Designing a minibinder for a RES domain protein

The target is a RES domain-containing protein from Pleionea mediterranea.

Target sequence: MQPVGRKKPDWQHFRIIHSKYPPVNIYQDNDEENFLLGELESQTSGRVINWEPFIDEEDMRTGYGWGAVIASFCYTNYGRFSTPELGCYYCASCPKTAIKEWSHHTAKTWRDDFGFTDDASAVVRCYVGEFTEELIDVREDDTLHDPADYSKTQSYAIQLRKENEYGILYKSVRNPGKECAALLRPVATTQVTQSTHYVLKFDGTEFINFASVSEFESLN

Starting binder sequence: MKKKTYILDEDEYEILEKLLEMLSQGISITDIVRAGRKKPKNSQVYPPTRFLKKHLGMSDDEILELAEENEDEIVERLIYIKKNAKIR

Here is the predicted structure of the unmutated complex.
């Protein structure tokens, strides 16, 4: 018998994102007028047309600070605890850990999926929030921390979401000694706020360093 | 406001989808065009750069200049093309 531990993390969570240009296939126009132009100008719901397969109605949130949270559940892809059918909000215990996690997956995508192997840089933004609920604590389950095979963790996330669990607390595989979380429901976090931007340098194989940009200063 | 229709073959549509996916994953228009310049002319030419030049009607240098000034304008045009394309 193996008891399931739960913990509400005692740290602020940090998530790195880059793009303000979501994949166009998520914005499939079922009737549409100028929906695409609205997407480009929208700061919130224009990017999230068809949230209902991913988010229970009672968990849906709108307004300031929710757009980035909701988007992570709707713009799905394969990840440690996610599939095209199950999104989550990935975050880390500090900005550097979030950067390392983002950098690992992004470099692999650029290199392996796009064949992009030239020098480049990326500007990313960081979102900060607080946990509101206890998460399933799997930090001591080595079988859920495989660096490459996510099939077990994806199956586990599907099971936990069916059980209406709020999320998963785990160890960072890409930054040993630090922690990550995968939120399965938007209500497991507060609204998030945008914080520091970072510039990351890609050498054609991996991201090799980063620098914080205290902020982009307005020319106004 | 006059709606414009674009005709793409299947290969061009796939290239457009790849291009938009690359942008959504953080690769900039500038980096795409610079990478395309590095490829030998007779190798597997970097298709996203060729697509950009053909469908924007612009040279590499013109695309780079516009991207430095307003990358969003280029991205908006690409999304418009995808939404209004007919596949031949």
């Amino acid at each position: 018998m193996q008891p399931v531990g739960r913990k509400k993390p005692d740290w602020q969570h940090f998530r790195i994102i880059h793009s303000k240009y979501p994949p166009v296939n998520i914005y499939q126009d079922n009737d549409e007028e100028n929906f695409l132009l609205g997407e480009l100008e929208s700061q919130t719901s224009g990017r999230v047309i068809n949230w209902e397969p991913f988010i229970d109605e009672e968990d849906m949130r709108t307004g300031y600070g929710w757009g980035a949270v909701i988007a992570s559940f709707c713009y799905t892809n394969y990840g440690r605890f996610s599939t095209p059918e199950l999104g989550c909000y990935y975050c880390a215990s500090c900005p550097k850990t979030a950067i390392k996690e983002w950098s690992h997956h992004t470099a692999k995508t650029w290199r392996d999926d796009f064949g992009f192997t030239d020098d480049a840089s990326a500007v990313v933004r960081c979102y900060v929030g607080e946990f509101t609920e206890e998460l399933i604590d799997v930090r001591e389950d080595d079988t859920l921390h495989d660096p490459a095979d996510y099939s077990k963790t994806q199956s586990y996330a599907i099971q936990l979401r069916k059980e209406n669990e709020y999320g998963i607390l785990y160890k960072s595989v890409r930054n040993p000694g630090k922690e990550c979380a995968a939120l399965l429901r938007p209500v497991a976090t507060t609204q998030v706020t945008q914080s520091t931007h970072y510039v990351l340098k890609f050498d054609g194989t991996e991201f090799i360093n980063f620098a914080s940009v205290s902020e982009f200063e307005s020319l106004n | 406001m006059k709606k414009k229709t674009y005709i793409l073959d299947e290969d061009e549509y796939e290239i457009l989808e790849k291009l938009l996916e690359m942008l959504s994953q953080g690769i900039s228009i500038t980096d795409i065009v610079r990478a395309g310049r590095k490829k030998p002319k007779n190798s597997q030419v970097y298709p996203p750069t060729r697509f950009l030049k053909k469908h924007l009607g612009m040279s590499d240098d013109e695309i780079l200049e516009l991207a430095e000034e307003n990358e969003d304008e280029i991205v908006e045009r690409l999304i418009y093309i995808k939404k209004n394309a007919k596949i031949r």

Every structure and binding outcome described here comes from computational prediction, not from measurement.

What does I27->Q do in a binder loop? It is expected to reduce affinity sharply. I27 rests against the target's W110, F114 and F116, whereas the glutamine variant cannot be placed reliably. A polar amide is probably a poor partner for these aromatic rings. The starting design remains the baseline, the best design so far.

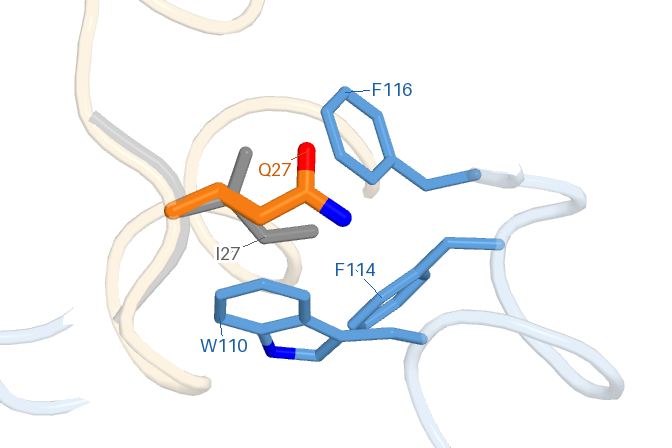
I27->Q is overlaid on the earlier pose near target W110, F114 and F116, with the old side chain gray, the new one orange and target residues blue. Each close-up shows one of several predicted models, with close polar atoms joined by dashes; the text goes by what most predictions agree on, which may be fewer bonds.

How does L20->K/E21->F fare in the binder's first helix? By the model, this variant is far less likely to bind. Binder L20 touches target V24 and binder E21 touches target F114, but the pose becomes uncertain after the changes. Putting a charge beside valine may be costly, though neither change is tested alone.

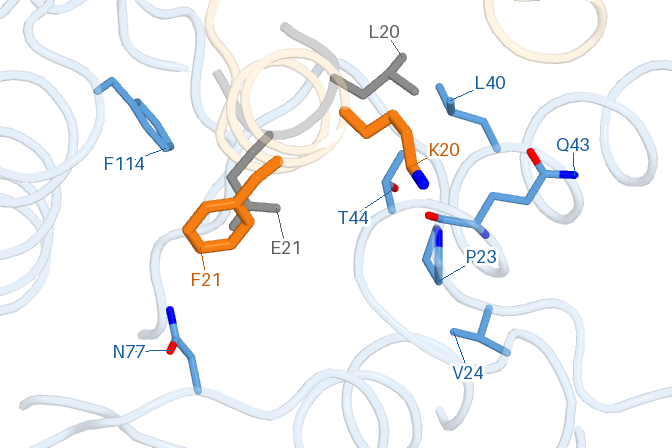
L20->K/E21->F is shown with target residues including P23, V24 and F114.

What about E21->R/M22->R in the same helix? A large reduction in affinity is expected. Both original side chains lie against target F114, and the double arginine variant has no dependable pose. Losing methionine's hydrophobic fit could explain this, but the step cannot separate the changes.

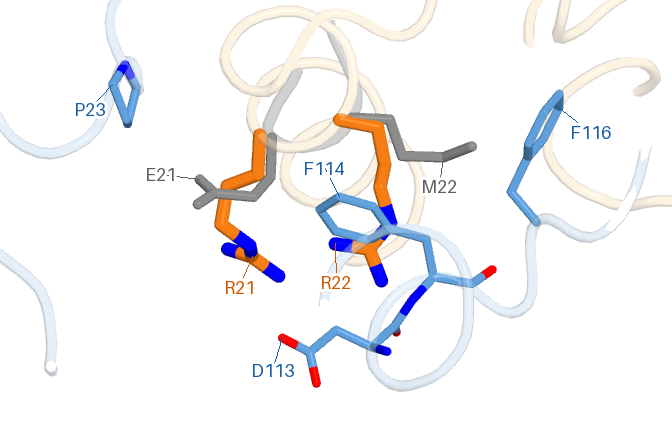
E21->R/M22->R is overlaid on the earlier pose near target P23, D113, F114 and F116.

What happens with I27->L in the binder loop? This change is expected to enhance affinity, and it enters the baseline. Leucine meets the same target residues as isoleucine: W110, F114 and F116. Unlike glutamine, it keeps the site hydrophobic, and its different branching may fit the rings better.

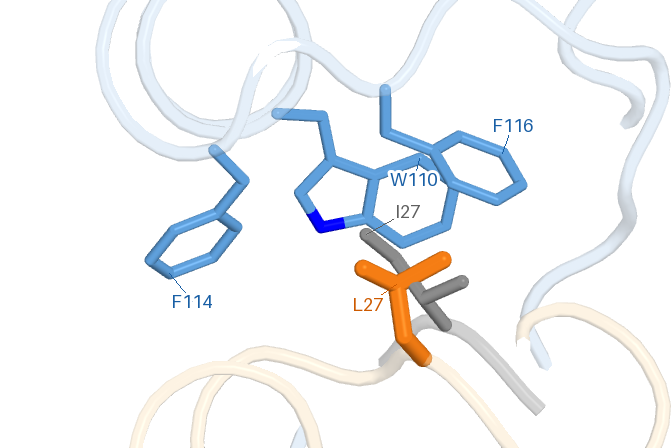
I27->L is shown beside target W110, F114 and F116.

Does E76->R, a charge reversal in the binder's fifth helix, matter? Predicted affinity is about the same, so the change is set aside. E76 touches target L37, while arginine finds no lasting partner. Elsewhere, binder Q44 and V45 come against target F114 and F116, respectively, perhaps offsetting that loss.

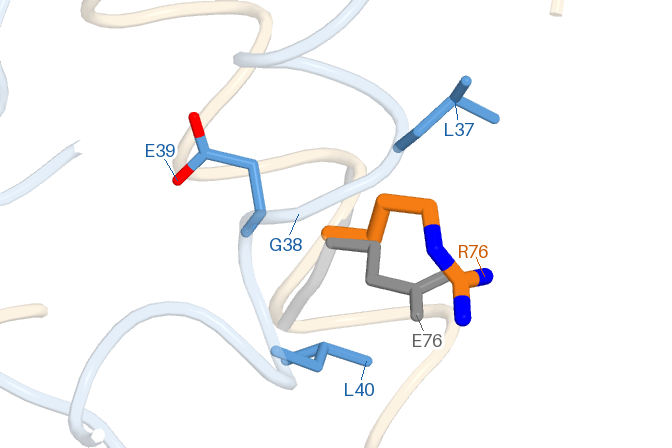
E76->R is shown near target L37, G38, E39 and L40.

How does the binder respond to G26->L/K83->N? It becomes much less likely to bind, by the model. In the baseline, loop residue G26 only grazes target H18, W110, S121 and A122, while K83 in the fifth helix hydrogen bonds to the backbone of target D31 and touches target F35. The variant's placement is unreliable. Leucine might crowd the loop, or the lysine's contacts might be missed.

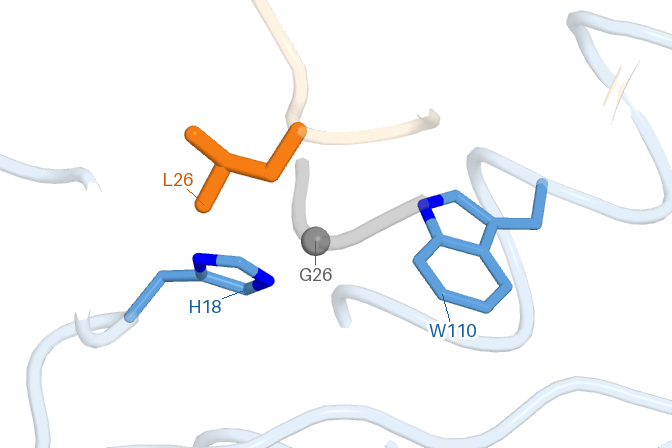
G26->L is shown beside target H18 and W110.

What comes of D31->L in the binder's second helix? It is expected to reduce affinity greatly. The aspartate sits against target F116 and A120, but leucine only brushes F116 and S121, and the binder shifts. Binder G26 gains a backbone hydrogen bond to target H18, while binder E71 and V75 lose target Y21 and binder I79 loses target F35. An aromatic neighbor evidently does not guarantee that a greasier side chain will fit.

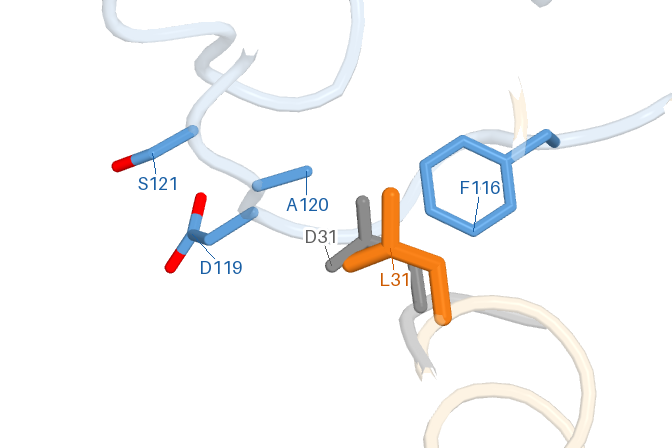
D31->L is shown with target F116, D119, A120 and S121.

Where does Q25->N/Q44->P lead? The model finds this variant more likely to bind, and both changes join the baseline. In the binder's first helix, N25 keeps glutamine's backbone hydrogen bond to target W110 and its contact with F114. Binder loop residue Q44 has no regular partner, whereas P44 meets target G115. The pose moves, separating binder I79 from target F35 and binder K82 from target V24. Proline may steady the loop, or the shorter amide may fit better, but neither can take sole credit.

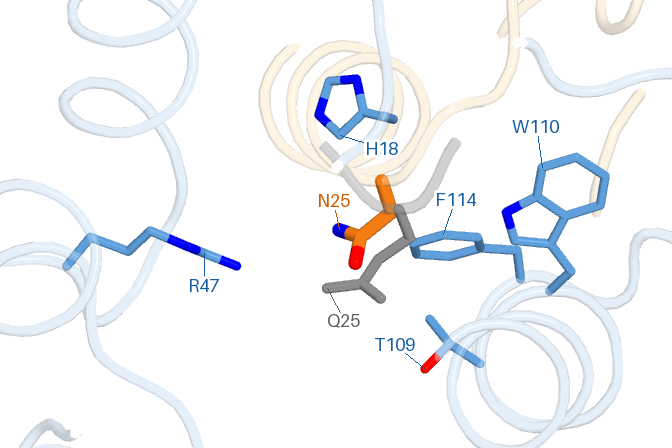
Q25->N is shown among target residues including T109, W110 and F114.

What does E21->R do by itself? Enhanced affinity is expected, and the change is carried forward. Arginine lies against target F114 as glutamate does, and binder K18 gains a hydrogen bond to that residue's backbone. A positive side chain may suit the aromatic ring better. This points to M22->R as the likelier problem in the earlier pair, although the baseline has since changed.

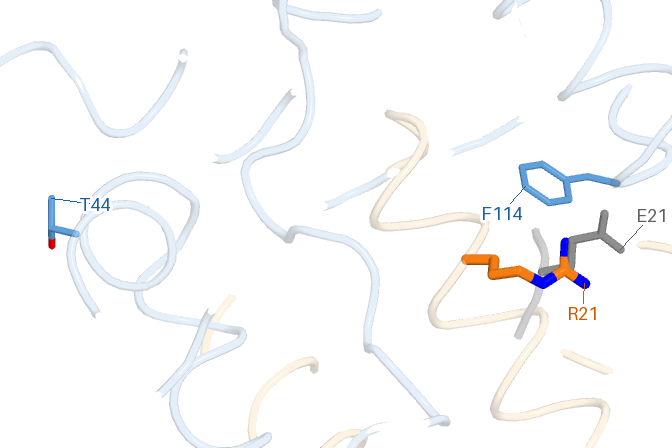
E21->R is shown near target T44 and F114.

And R21->P at the same position? Binding becomes far less likely, by the model. Proline still touches target F114, but the binder moves. Its Y46 gains a hydrogen bond to the backbone of target F114 and contact with F116. Meanwhile, binder K18 loses its hydrogen bond, and binder D31 and P44 part from target A120 and G115. Proline lacks a backbone amide hydrogen and probably distorts the first helix.

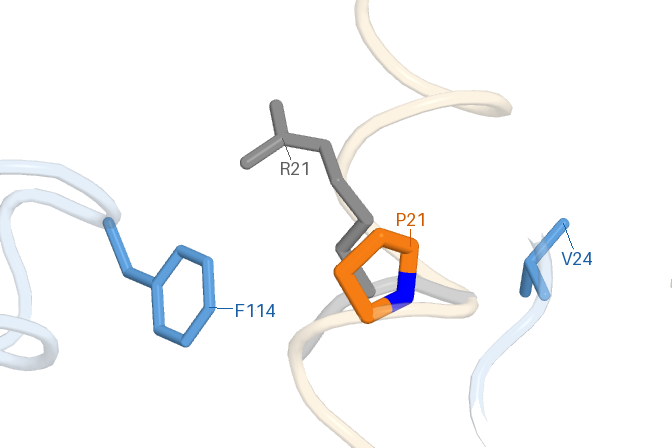
R21->P is shown near target V24 and F114.

What is the effect of H55->Y in the binder's third helix? Expected affinity is essentially unchanged, and the baseline keeps histidine. Neither ring holds a contact with the target, which probably explains the result. A new contact between binder E71 and target Y21 brings no clear benefit.

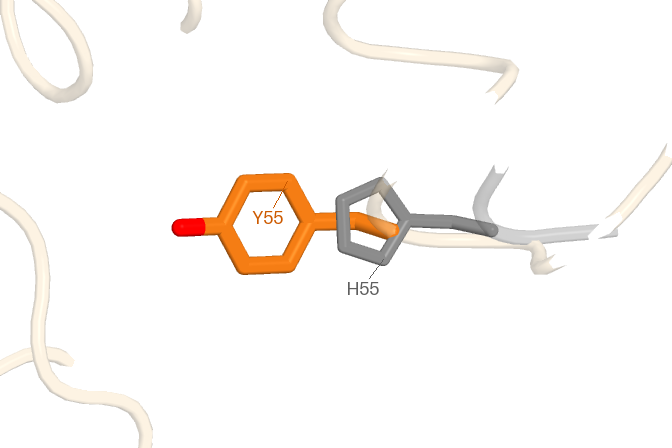
H55->Y is shown with no target residue close enough to draw.

How does K83->Y fare in the fifth helix? The model rates it about as likely to bind as the baseline, so it is not kept. Binder K83 has no stable partner in the current pose, while tyrosine leans on target V24 and hydrogen bonds to its backbone. Binder E71 again reaches target Y21. These added contacts do not explain the flat outcome.

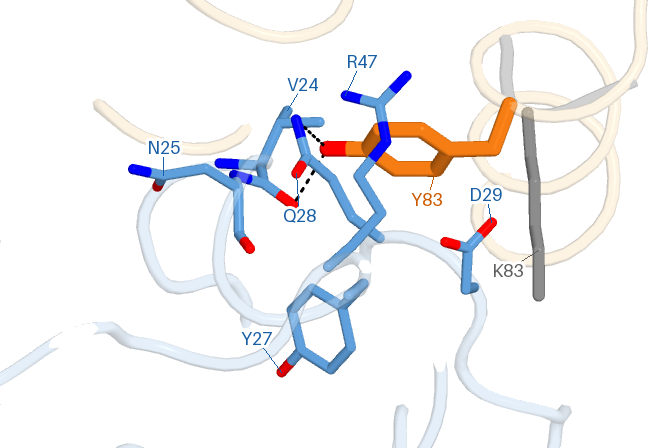
K83->Y is shown near target V24, N25, Y27 and Q28, with the old binder overlaid on the new pose.

What follows from G26->S/K82->F? Predicted affinity holds roughly level, and the baseline stands. Where binder G26 skims target H18, W110 and A122, serine hydrogen bonds to the backbone of target S19 and touches W102. In the fifth helix, F82 replaces an unengaged lysine and meets target V24 and Q28. The pose shifts and binder D31 leaves target F116, possibly cancelling the gains.

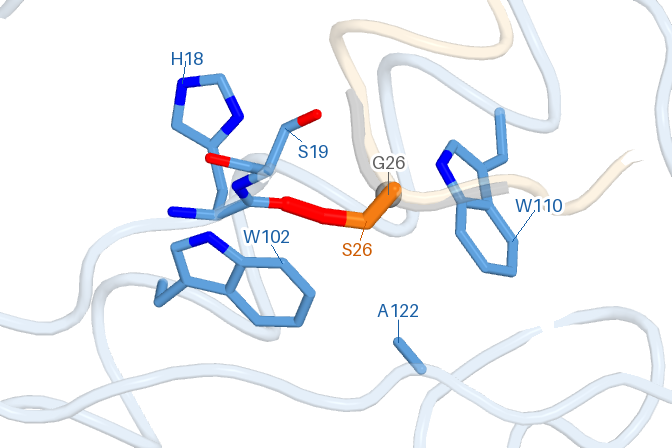
G26->S is shown with target H18, S19, W102, W110 and A122.

What does D31->K/K39->R do in the second helix and the following loop? The pair is expected to reduce affinity substantially. Binder K31 retains aspartate's contacts with target F116 and A120 and adds a hydrogen bond to the backbone of S121. Position 39 trades a salt bridge with target D118 for a hydrogen bond to the backbone of G115. Binder A35 also loses target D118, and binder K18 loses its hydrogen bond to target F114. A looser hold on D118 may matter, but either change could be responsible.

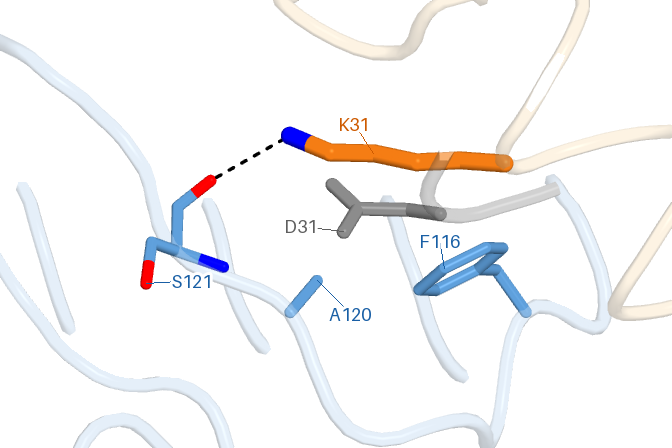
D31->K is shown beside target F116, A120 and S121.

How about D72->E/K82->Y in the fifth helix? Binding is about equally likely, by the model, and neither change is adopted. Binder D72 forms a salt bridge with target K20 and a hydrogen bond to target Y21, whereas the longer glutamate scarcely reaches Y21. Neither lysine nor tyrosine at binder position 82 engages the target steadily. The contacts leave it unclear why the loss costs so little.

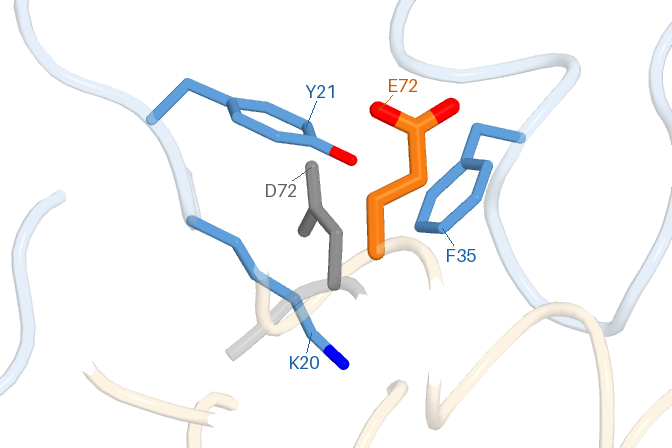
D72->E is shown near target K20, Y21 and F35.

The best design overall carries E21->R/Q25->N/I27->L/Q44->P. By the model, it is far more likely to bind than the starting design, and its interface is predicted with confidence.

Final binder sequence: MKKKTYILDEDEYEILEKLLRMLSNGLSITDIVRAGRKKPKNSPVYPPTRFLKKHLGMSDDEILELAEENEDEIVERLIYIKKNAKIR

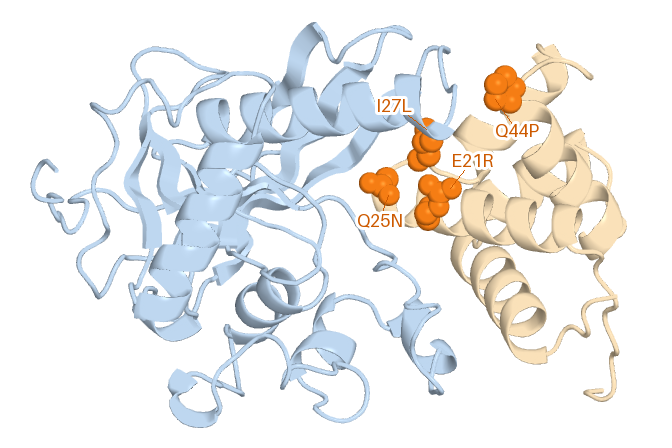
The final complex shows the target in pale blue and the binder in pale orange, with side chains that differ from the start as orange spheres.

The predictions favor a binder that covers the target's aromatic patch of W110, F114 and F116. On the binder, that means a hydrophobic side chain at position 27, with leucine preferred, and K18, R21 and M22 gathered around target F114. Binder N25 and P44 are favored as a pair, bonding through the backbone to target W110 and touching target G115, respectively. Nearby, the preferred arrangement keeps binder D31 against target F116 and A120, and the positive K38 and K39 paired with target D118. Binder D72 and V75 meet target Y21, but extra aromatic contacts from positions 82 and 83 show no predicted advantage in the variants tried.

The predictions argue against polar glutamine at binder position 27, proline at 21 and leucine at 31. With less certainty, because these changes come in pairs, they also discourage positive charges at 20, 22 and 31, a bulky side chain at 26, and replacing the lysine at 39.